The target was a DUF86 domain-containing protein from Planctomycetota, and the sequence used may represent a single domain of it.

Target sequence: MPRSEAQRLQDMRDACERIAGFLAGMDVDAFRADQRTIRAVLYDLVVLGEAAKGISPETRARFPHVPWKAVAGMKDVATHQYHGIMLELVWETVTVRVPELLRALT

The binder was a nanobody (VHH) with this starting sequence: DVQLQESGGGLVQAGGSLRLSCAASGSDTDFFERGWWRQAPGKEREFVARITFVGVTTLADSVKGRFTISIDSAENTLALQMNRLKPEDTAVYYCFADNGNKYWGQGTQVTVSS

The two are predicted to dock like this:
Amino acid sequence: MPRSEAQRLQDMRDACERIAGFLAGMDVDAFRADQRTIRAVLYDLVVLGEAAKGISPETRARFPHVPWKAVAGMKDVATHQYHGIMLELVWETVTVRVPELLRALT
Amino acid sequence: DVQLQESGGGLVQAGGSLRLSCAASGSDTDFFERGWWRQAPGKEREFVARITFVGVTTLADSVKGRFTISIDSAENTLALQMNRLKPEDTAVYYCFADNGNKYWGQGTQVTVSS
Repeated sequence: MPRSEAQRLQDMRDACERIAGFLAGMDVDAFRADQRTIRAVLYDLVVLGEAAKGISPETRARFPHVPWKAVAGMKDVATHQYHGIMLELVWETVTVRVPELLRALT
Repeated sequence: DVQLQESGGGLVQAGGSLRLSCAASGSDTDFFERGWWRQAPGKEREFVARITFVGVTTLADSVKGRFTISIDSAENTLALQMNRLKPEDTAVYYCFADNGNKYWGQGTQVTVSS
């Protein structure tokens, strides 16, 4: 069965919550040293970006404060990995932008 | 490809007010956050204010209670209302925006005379 718009929105919320769970109690130094957490977070950034791309213009209009194009670009953060510089961008994305996104989608 | 254009700078007497605006144009103007930084002569660029896409604002301690940051989403325009201006607020004010890439405006001069 194809996923509905409601299911895609829930997939996005679930990914945000998983990311928050992976990062609980962690600072950036612990994150840098934890390759498993980094990979888990990068996967859920792809999930967020792909789900956001699948959201219709009508549904996007129901959440007008969400920067849908920028959210869809989160998959690019995950796929253009550069040592050090990209990890700082990943950290900012998942600790600042993802929690803001979760609030906007609930 | 995003361009940011500041306006509203000028000369004002201490105690006065100014309102800065920043218009965003280009192919990707949906931003996670926007804000203002300033640079006084001989000093490093310093943070002034930011606002995120969920409306959370942060202001530097030196401007709290005097400055207000806002967005007009219909016109995609960022604003900084500056009240009770002091000579130490004299600087070039830069608009900043972040959509995953970071963008800066060219700056607008604010001069506060005693």

The site comprised a target loop, His65 to Pro67, and helical surfaces spanning Trp68 to Val77 and Leu89 to Ala104, which mixed nonpolar and charged side chains. Residues were numbered sequentially along each chain, without an antibody numbering scheme. All structures were modelled, and effects on binding were predicted from them rather than measured. Each mutant was built on, and compared with, the best design so far, termed the template.

## Mutant T52S

Thr52, in the binder's CDR2, lay against target Glu100 and hydrogen-bonded to it. With T52S, predicted affinity rose, and the mutant became the template. Serine kept the hydrogen bond but gave up the packing, suggesting that the hydroxyl was useful and the methyl group dispensable.

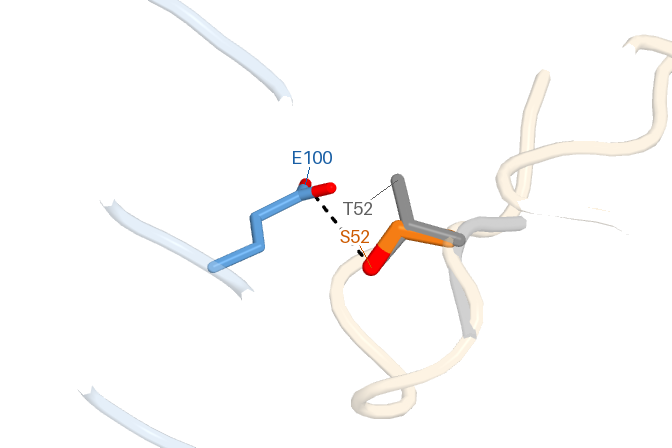
T52S beside target Glu100, with the old side chain in gray, the new one in orange and the target residue in blue. Dashes in these pictures mark polar contacts in a single prediction; the text follows the consensus of the predictions, so the two can differ.

## Mutant F32Q+F53Y

Binder Phe32, in CDR1, rested on target Pro67, Ala70, Val71, Met74 and Arg97, while binder Phe53, in CDR2, covered target Val66, Pro67, Glu100 and Leu101. F32Q+F53Y ranked far lower and was discarded. No reliable binding pose emerged. Both mutations brought polar groups to largely nonpolar surfaces, but their effects could not be separated here.

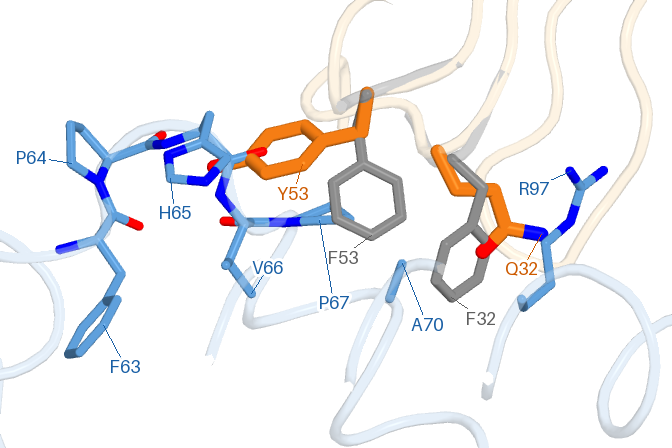
F32Q+F53Y laid onto the template's pose, near target Val66, Pro67, Ala70 and Arg97.

## Mutant N99I

N99I replaced a CDR3 asparagine that only grazed target Ala70. The mutant underperformed in silico and was not kept. Isoleucine made equally marginal contact, so it probably added hydrophobic surface without burying it.

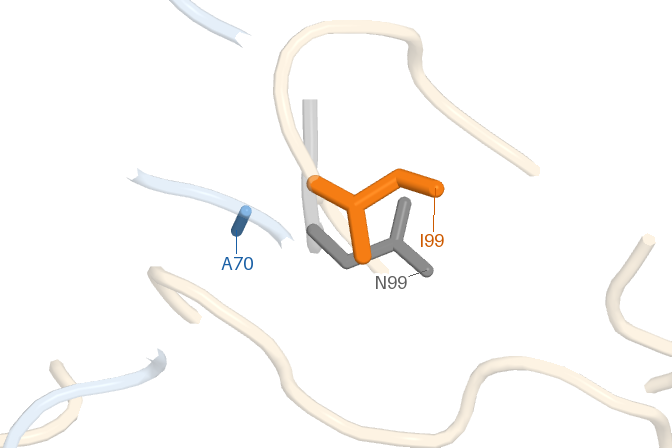
N99I next to target Ala70.

## Mutant F53A

F53A removed the binder ring that lay over target Val66, Pro67, Glu100 and Leu101. Predicted affinity fell sharply, and Phe53 was retained. The mutant could not be placed with confidence, presumably because a methyl group left most of this patch uncovered.

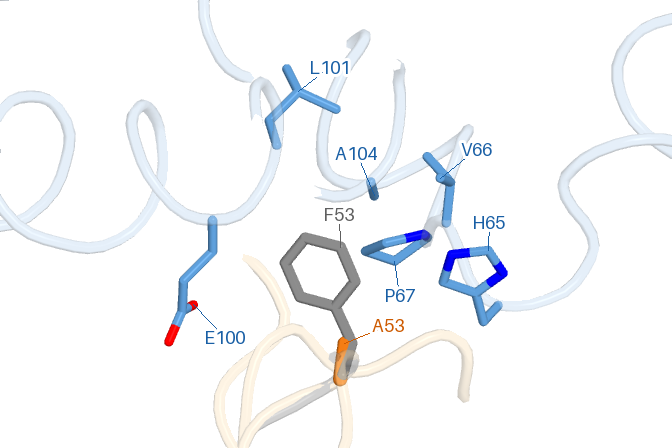
F53A superimposed on the template's pose, with target Val66, Pro67, Glu100 and Leu101.

## Mutant N99D

N99D put a negative charge in place of binder Asn99, at the edge of target Ala70. The ranking was essentially unchanged, and the template stood. Aspartate remained peripheral, and a new salt bridge between binder Asp28 and target Lys69 brought no evident net gain. Position 99 seemed to accept a small polar residue more readily than isoleucine.

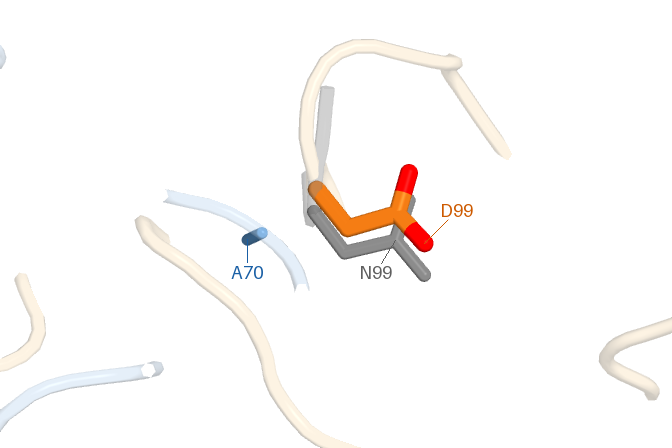
N99D beside target Ala70.

## Mutant V56T

Binder Val56, in CDR2, made only glancing contact with target Arg103. V56T ranked higher and was carried forward alongside T52S. Threonine scarcely reached Arg103 either, so the contacts did not explain the gain. A polar side chain of similar shape may simply have suited the rim of the interface.

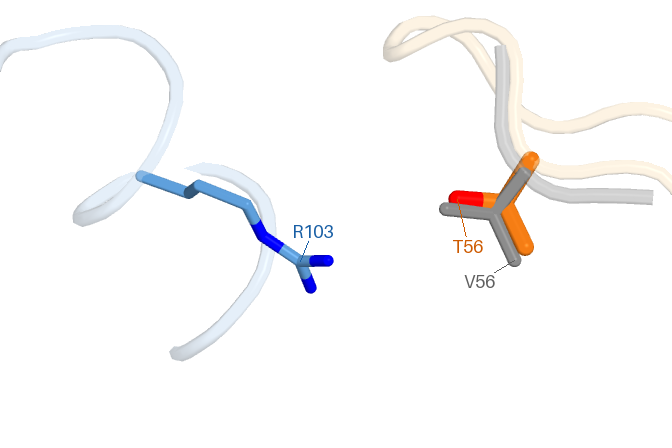
V56T near target Arg103.

## Mutant F32L

F32L substituted an aliphatic side chain for the binder ring seated on target Pro67, Ala70, Val71, Met74 and Arg97. The mutant ranked far worse and was dropped. It yielded no dependable pose. Hydrophobicity alone therefore appeared insufficient, and the size and flat face of phenylalanine probably mattered too.

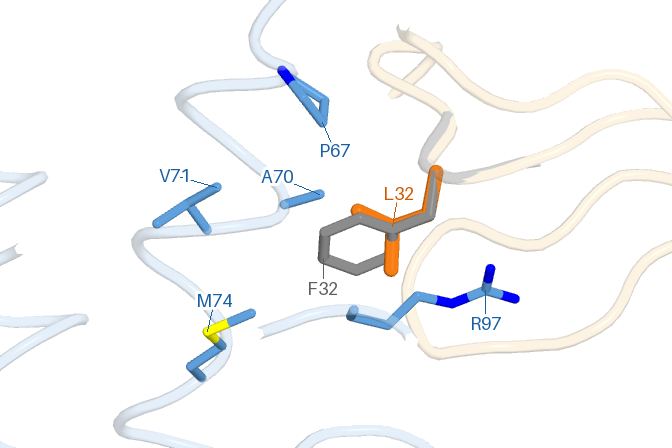
F32L laid onto the template's pose, among target Pro67, Ala70, Val71, Met74 and Arg97.

## Mutant D28N+G100N

In the template, Asp28 of CDR1 formed a salt bridge with target Lys69, and Gly100 of CDR3 just brushed target Leu89. D28N+G100N raised predicted affinity greatly, and both mutations entered the template.

Binder Asn28 lay against Lys69 without the salt bridge. Binder Asn100 hydrogen-bonded to the backbone of target Ala70 and packed against target Val77. In addition, binder Asp30 gained hydrogen bonds to the target backbone at Trp68 and Lys69, along with packing against Lys69. The new CDR3 side chain plausibly supplied an anchor that glycine could not, while CDR1 may have settled more closely, although neither mutation was tested alone.

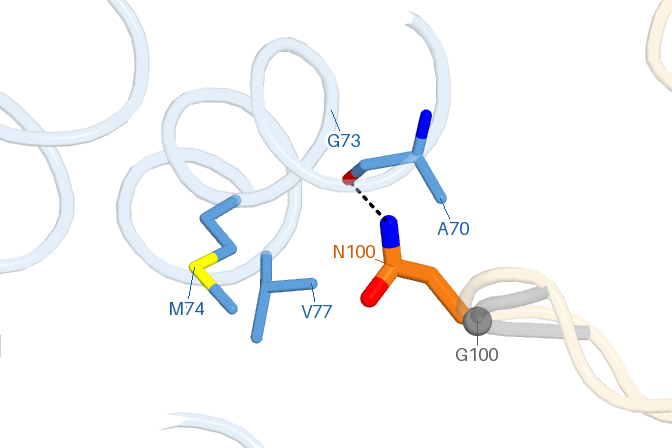
G100N with target Ala70, Gly73, Met74 and Val77.

## Mutant S27M+F32Y

S27M+F32Y altered CDR1 at Ser27, by then only lightly in contact with target Lys69, and at Phe32, which covered the target patch around Val71 and Met74. The pair underperformed by a wide margin in silico and was rejected. Its pose was uncertain. The tyrosine hydroxyl may have been hard to accommodate on that patch, but a contribution from methionine could not be excluded.

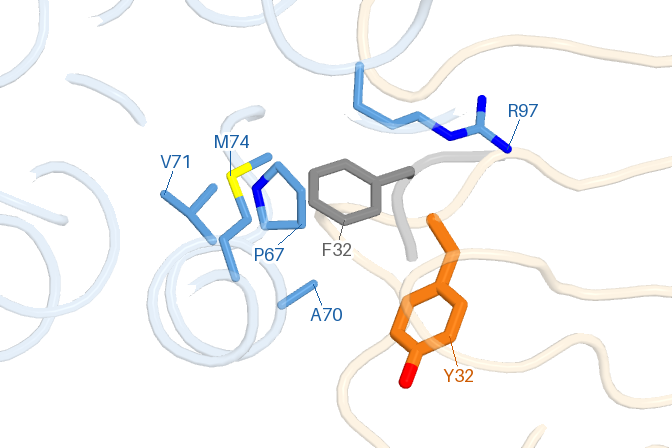
F32Y overlaid on the template's pose, with target Pro67, Ala70, Val71, Met74 and Arg97.

## Mutant D98I

Binder Asp98, in CDR3, formed a salt bridge with target Arg97 while lying near the like charge of target Glu92. Predicted affinity fell steeply with D98I, so the aspartate stayed. Isoleucine rested against Arg97 but could not pair with its charge. Binder Glu33 also lost its packing against Arg97, and binder Lys102 no longer sat near that arginine. The salt bridge was apparently worth more than relief from the nearby repulsions.

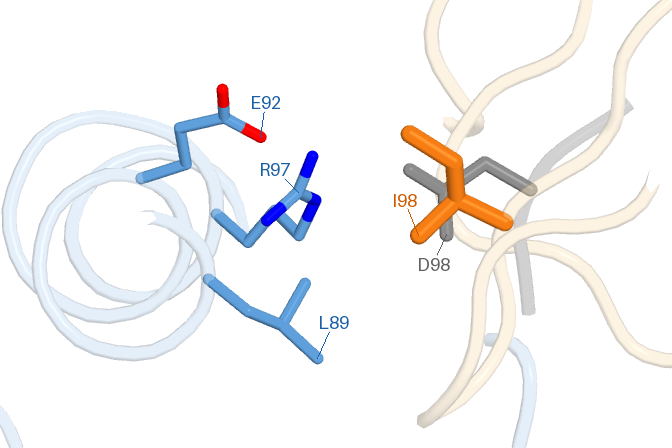
D98I among target Leu89, Glu92 and Arg97.

## Mutant D30K+D98Y

Binder Asp30 contacted target Pro67 and Lys69 and hydrogen-bonded to the backbone of Trp68 and Lys69, while binder Asp98 paired with target Arg97. D30K+D98Y ranked far below the template and was set aside. No credible complex was obtained. Lysine cannot accept hydrogen bonds from backbone amides and tyrosine lacks a negative charge, so either mutation could have been responsible.

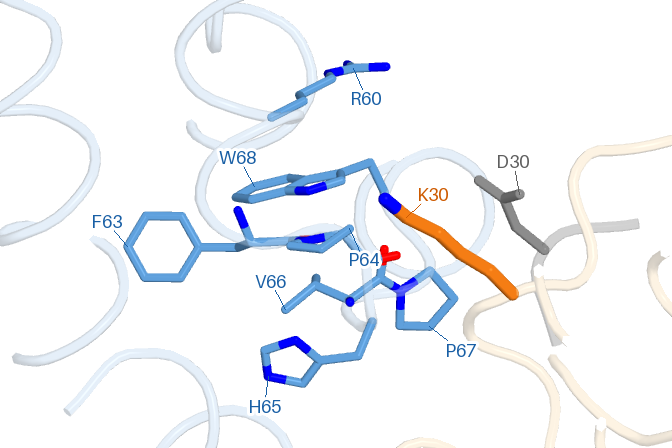
D30K laid onto the template's pose, near target Arg60 and Phe63 to Trp68.

## Mutant F32Q

F32Q, now made alone, replaced the binder ring spanning target Pro67, Ala70, Val71, Met74 and Arg97. A large fall in predicted affinity left the template in place. The binding pose could not be established. This mutation was thus damaging without F53Y, probably because a flexible polar amide matched the nonpolar surface poorly.

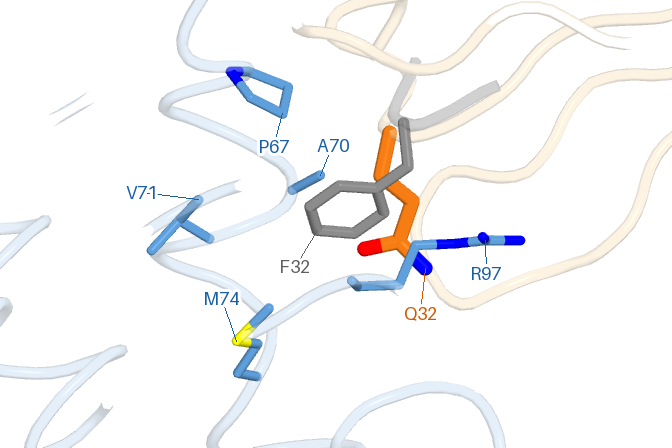
F32Q with target Pro67, Ala70, Val71, Met74 and Arg97.

## Mutant D98W

D98W exchanged the binder aspartate near target Glu92 and Arg97 for tryptophan. The mutant ranked much lower and was not adopted. Its placement on the target was unreliable. As with isoleucine, the loss of a charged partner for Arg97 was a likely cause, perhaps compounded by the bulk of the indole.

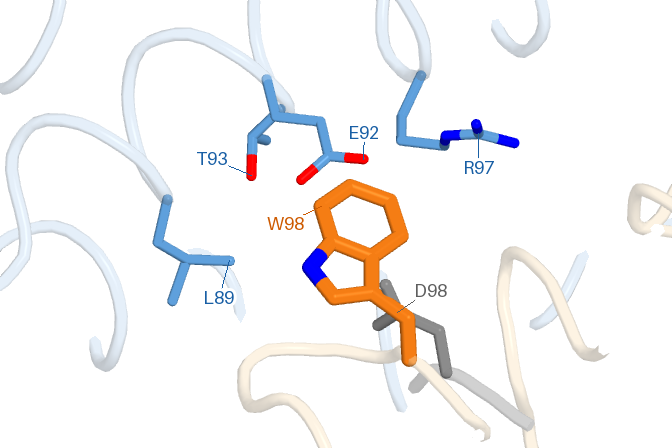
D98W beside target Leu89, Glu92, Thr93 and Arg97.

## Mutant F53M

F53M put a flexible hydrophobic chain where the binder's ring had met target Val66, Pro67, Glu100 and Leu101. It underperformed heavily in silico, and phenylalanine was kept. Methionine still reached Pro67 and Glu100, but not Val66 or Leu101. Binder Val54 traded contact with target Glu100 for Ala104, and hydrogen bonds were lost from binder Ser52 to target Glu100 and from binder Asp30 to the target Trp68 backbone. The ring therefore seemed both to fill its patch and to position other contacts.

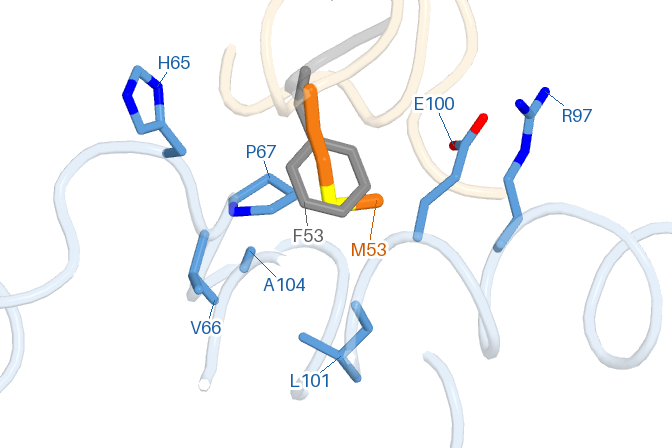
F53M among target Val66, Pro67, Glu100, Leu101 and Ala104.

## Mutant F53A+D98S

F53A+D98S shortened both the binder ring on target Val66 and Leu101 and the binder aspartate paired with target Arg97. The result ranked far worse than the template and was discarded. No trustworthy pose was found. Because F53A alone had been very costly in an earlier template, little could be inferred about serine at position 98.

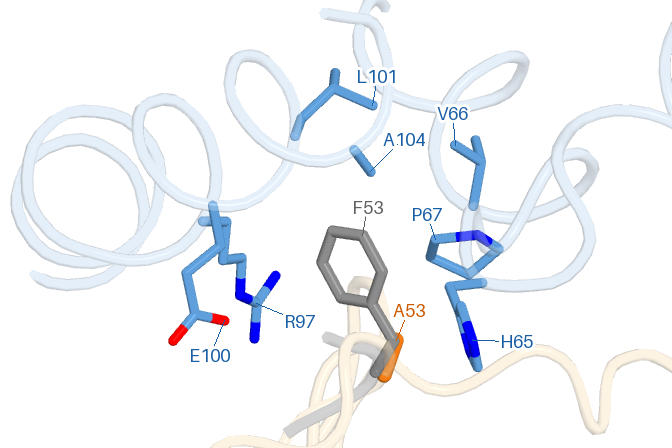
F53A with target Val66, Pro67, Arg97, Glu100 and Leu101.

## Mutant D30N+F31M

Binder Asp30 engaged the target backbone at Trp68 and Lys69, whereas its CDR1 neighbour Phe31 hardly met target Pro67. With D30N+F31M, predicted affinity fell markedly, and neither mutation was retained. The model did not settle on a convincing arrangement. Neutral asparagine may have been a poorer hydrogen-bond acceptor, or Phe31 may have supported the loop's shape.

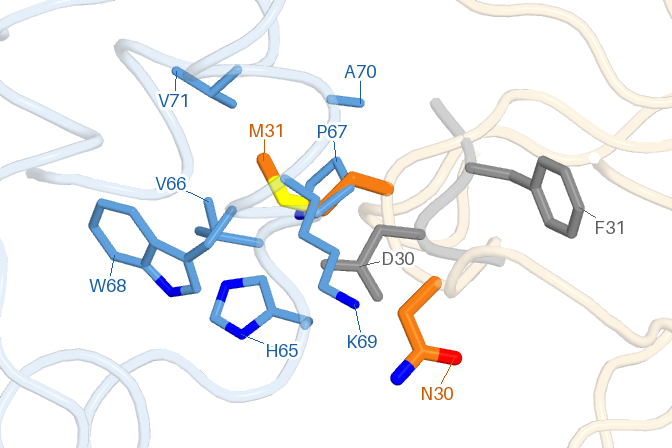
D30N+F31M superimposed on the template's pose, along target His65 to Val71.

## Mutant F53S+N100F

F53S+N100F changed binder Phe53, on the target patch around Val66 and Leu101, and binder Asn100, which hydrogen-bonded to target Ala70 and touched Val77. The mutant ranked far lower and was dropped. It could not be positioned reliably. Losing the Phe53 ring was probably sufficient, given the other replacements there, although phenylalanine at position 100 also lacked a hydrogen-bonding side chain.

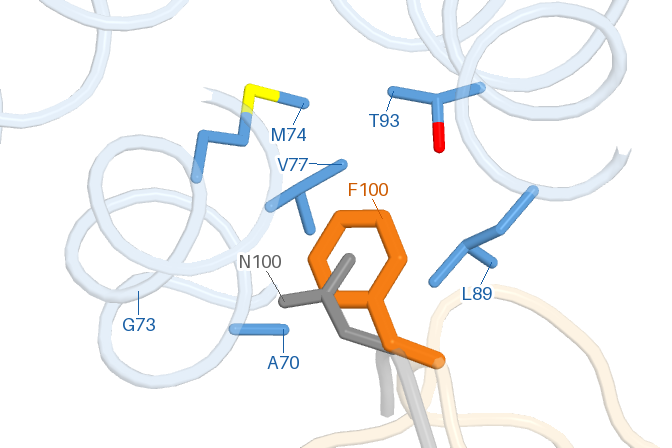
N100F near target Ala70, Met74, Val77 and Leu89.

## Mutant N100T

N100T replaced the binder amide that reached the backbone of target Ala70 and lay against target Val77. Predicted affinity fell, and asparagine was retained. Threonine preserved the Val77 contact but lost the hydrogen bond, while binder Lys102 was no longer close to the like charge of target Arg97. The shorter side chain probably could not reach the backbone, which supported a role for that bond.

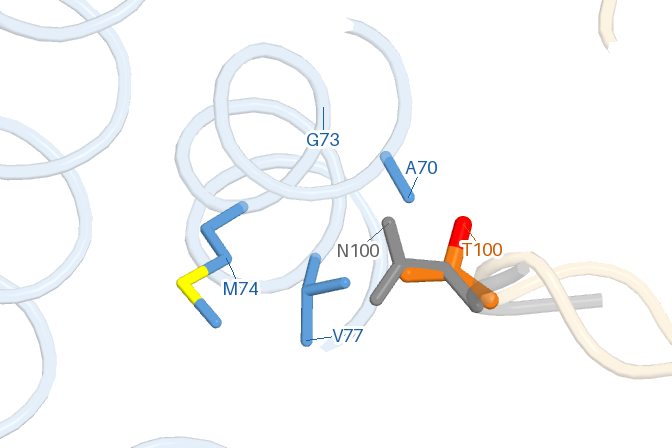
N100T with target Ala70, Gly73, Met74 and Val77.

## The resulting design and the preferences of the site

The best design was D28N+T52S+V56T+G100N, which far outperformed the starting nanobody in silico and had a confidently predicted interface.

Final sequence: DVQLQESGGGLVQAGGSLRLSCAASGSNTDFFERGWWRQAPGKEREFVARISFVGTTTLADSVKGRFTISIDSAENTLALQMNRLKPEDTAVYYCFADNNNKYWGQGTQVTVSS

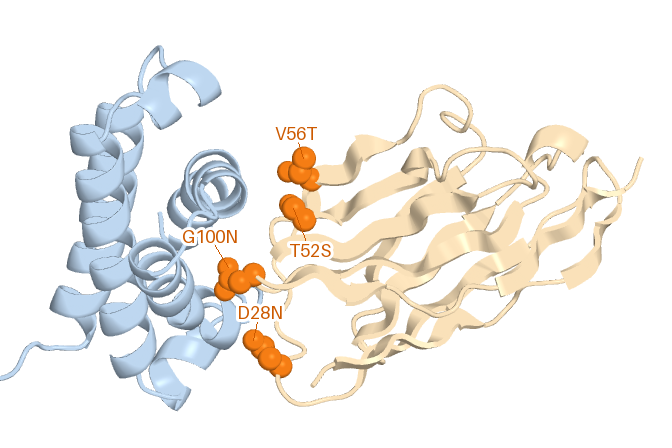
The final complex, with the target in pale blue, the binder in pale orange and the side chains introduced by D28N+T52S+V56T+G100N as orange spheres.

The predictions favored a binder built around phenylalanines at positions 32 and 53, the former covering target Pro67, Ala70, Val71, Met74 and Arg97, and the latter target Val66, Pro67, Glu100 and Leu101. Every mutant lacking either one ranked far worse, even when the replacement was hydrophobic.

Around this core, the models preferred compact polar side chains with specific partners: aspartate at binder position 98 for target Arg97, asparagine at 100 for the target Ala70 backbone, and serine at 52 for target Glu100. Aspartate at 30 appeared to suit the target backbone at Trp68 and Lys69, although it was replaced only in double mutants. Binder Glu33 and Lys102 formed salt bridges with target Arg97 and Glu92, respectively, but were never varied. At the binder's rim, threonine was preferred to valine at 56, and asparagine at 28 was supported only together with G100N.

Overall, the predictions favored preserving the aromatic core and refining its polar surroundings, while avoiding smaller or more flexible substitutes for the rings, hydrophobic residues at binder position 98, isoleucine at 99, and side chains at 100 that could not hydrogen-bond to the target backbone.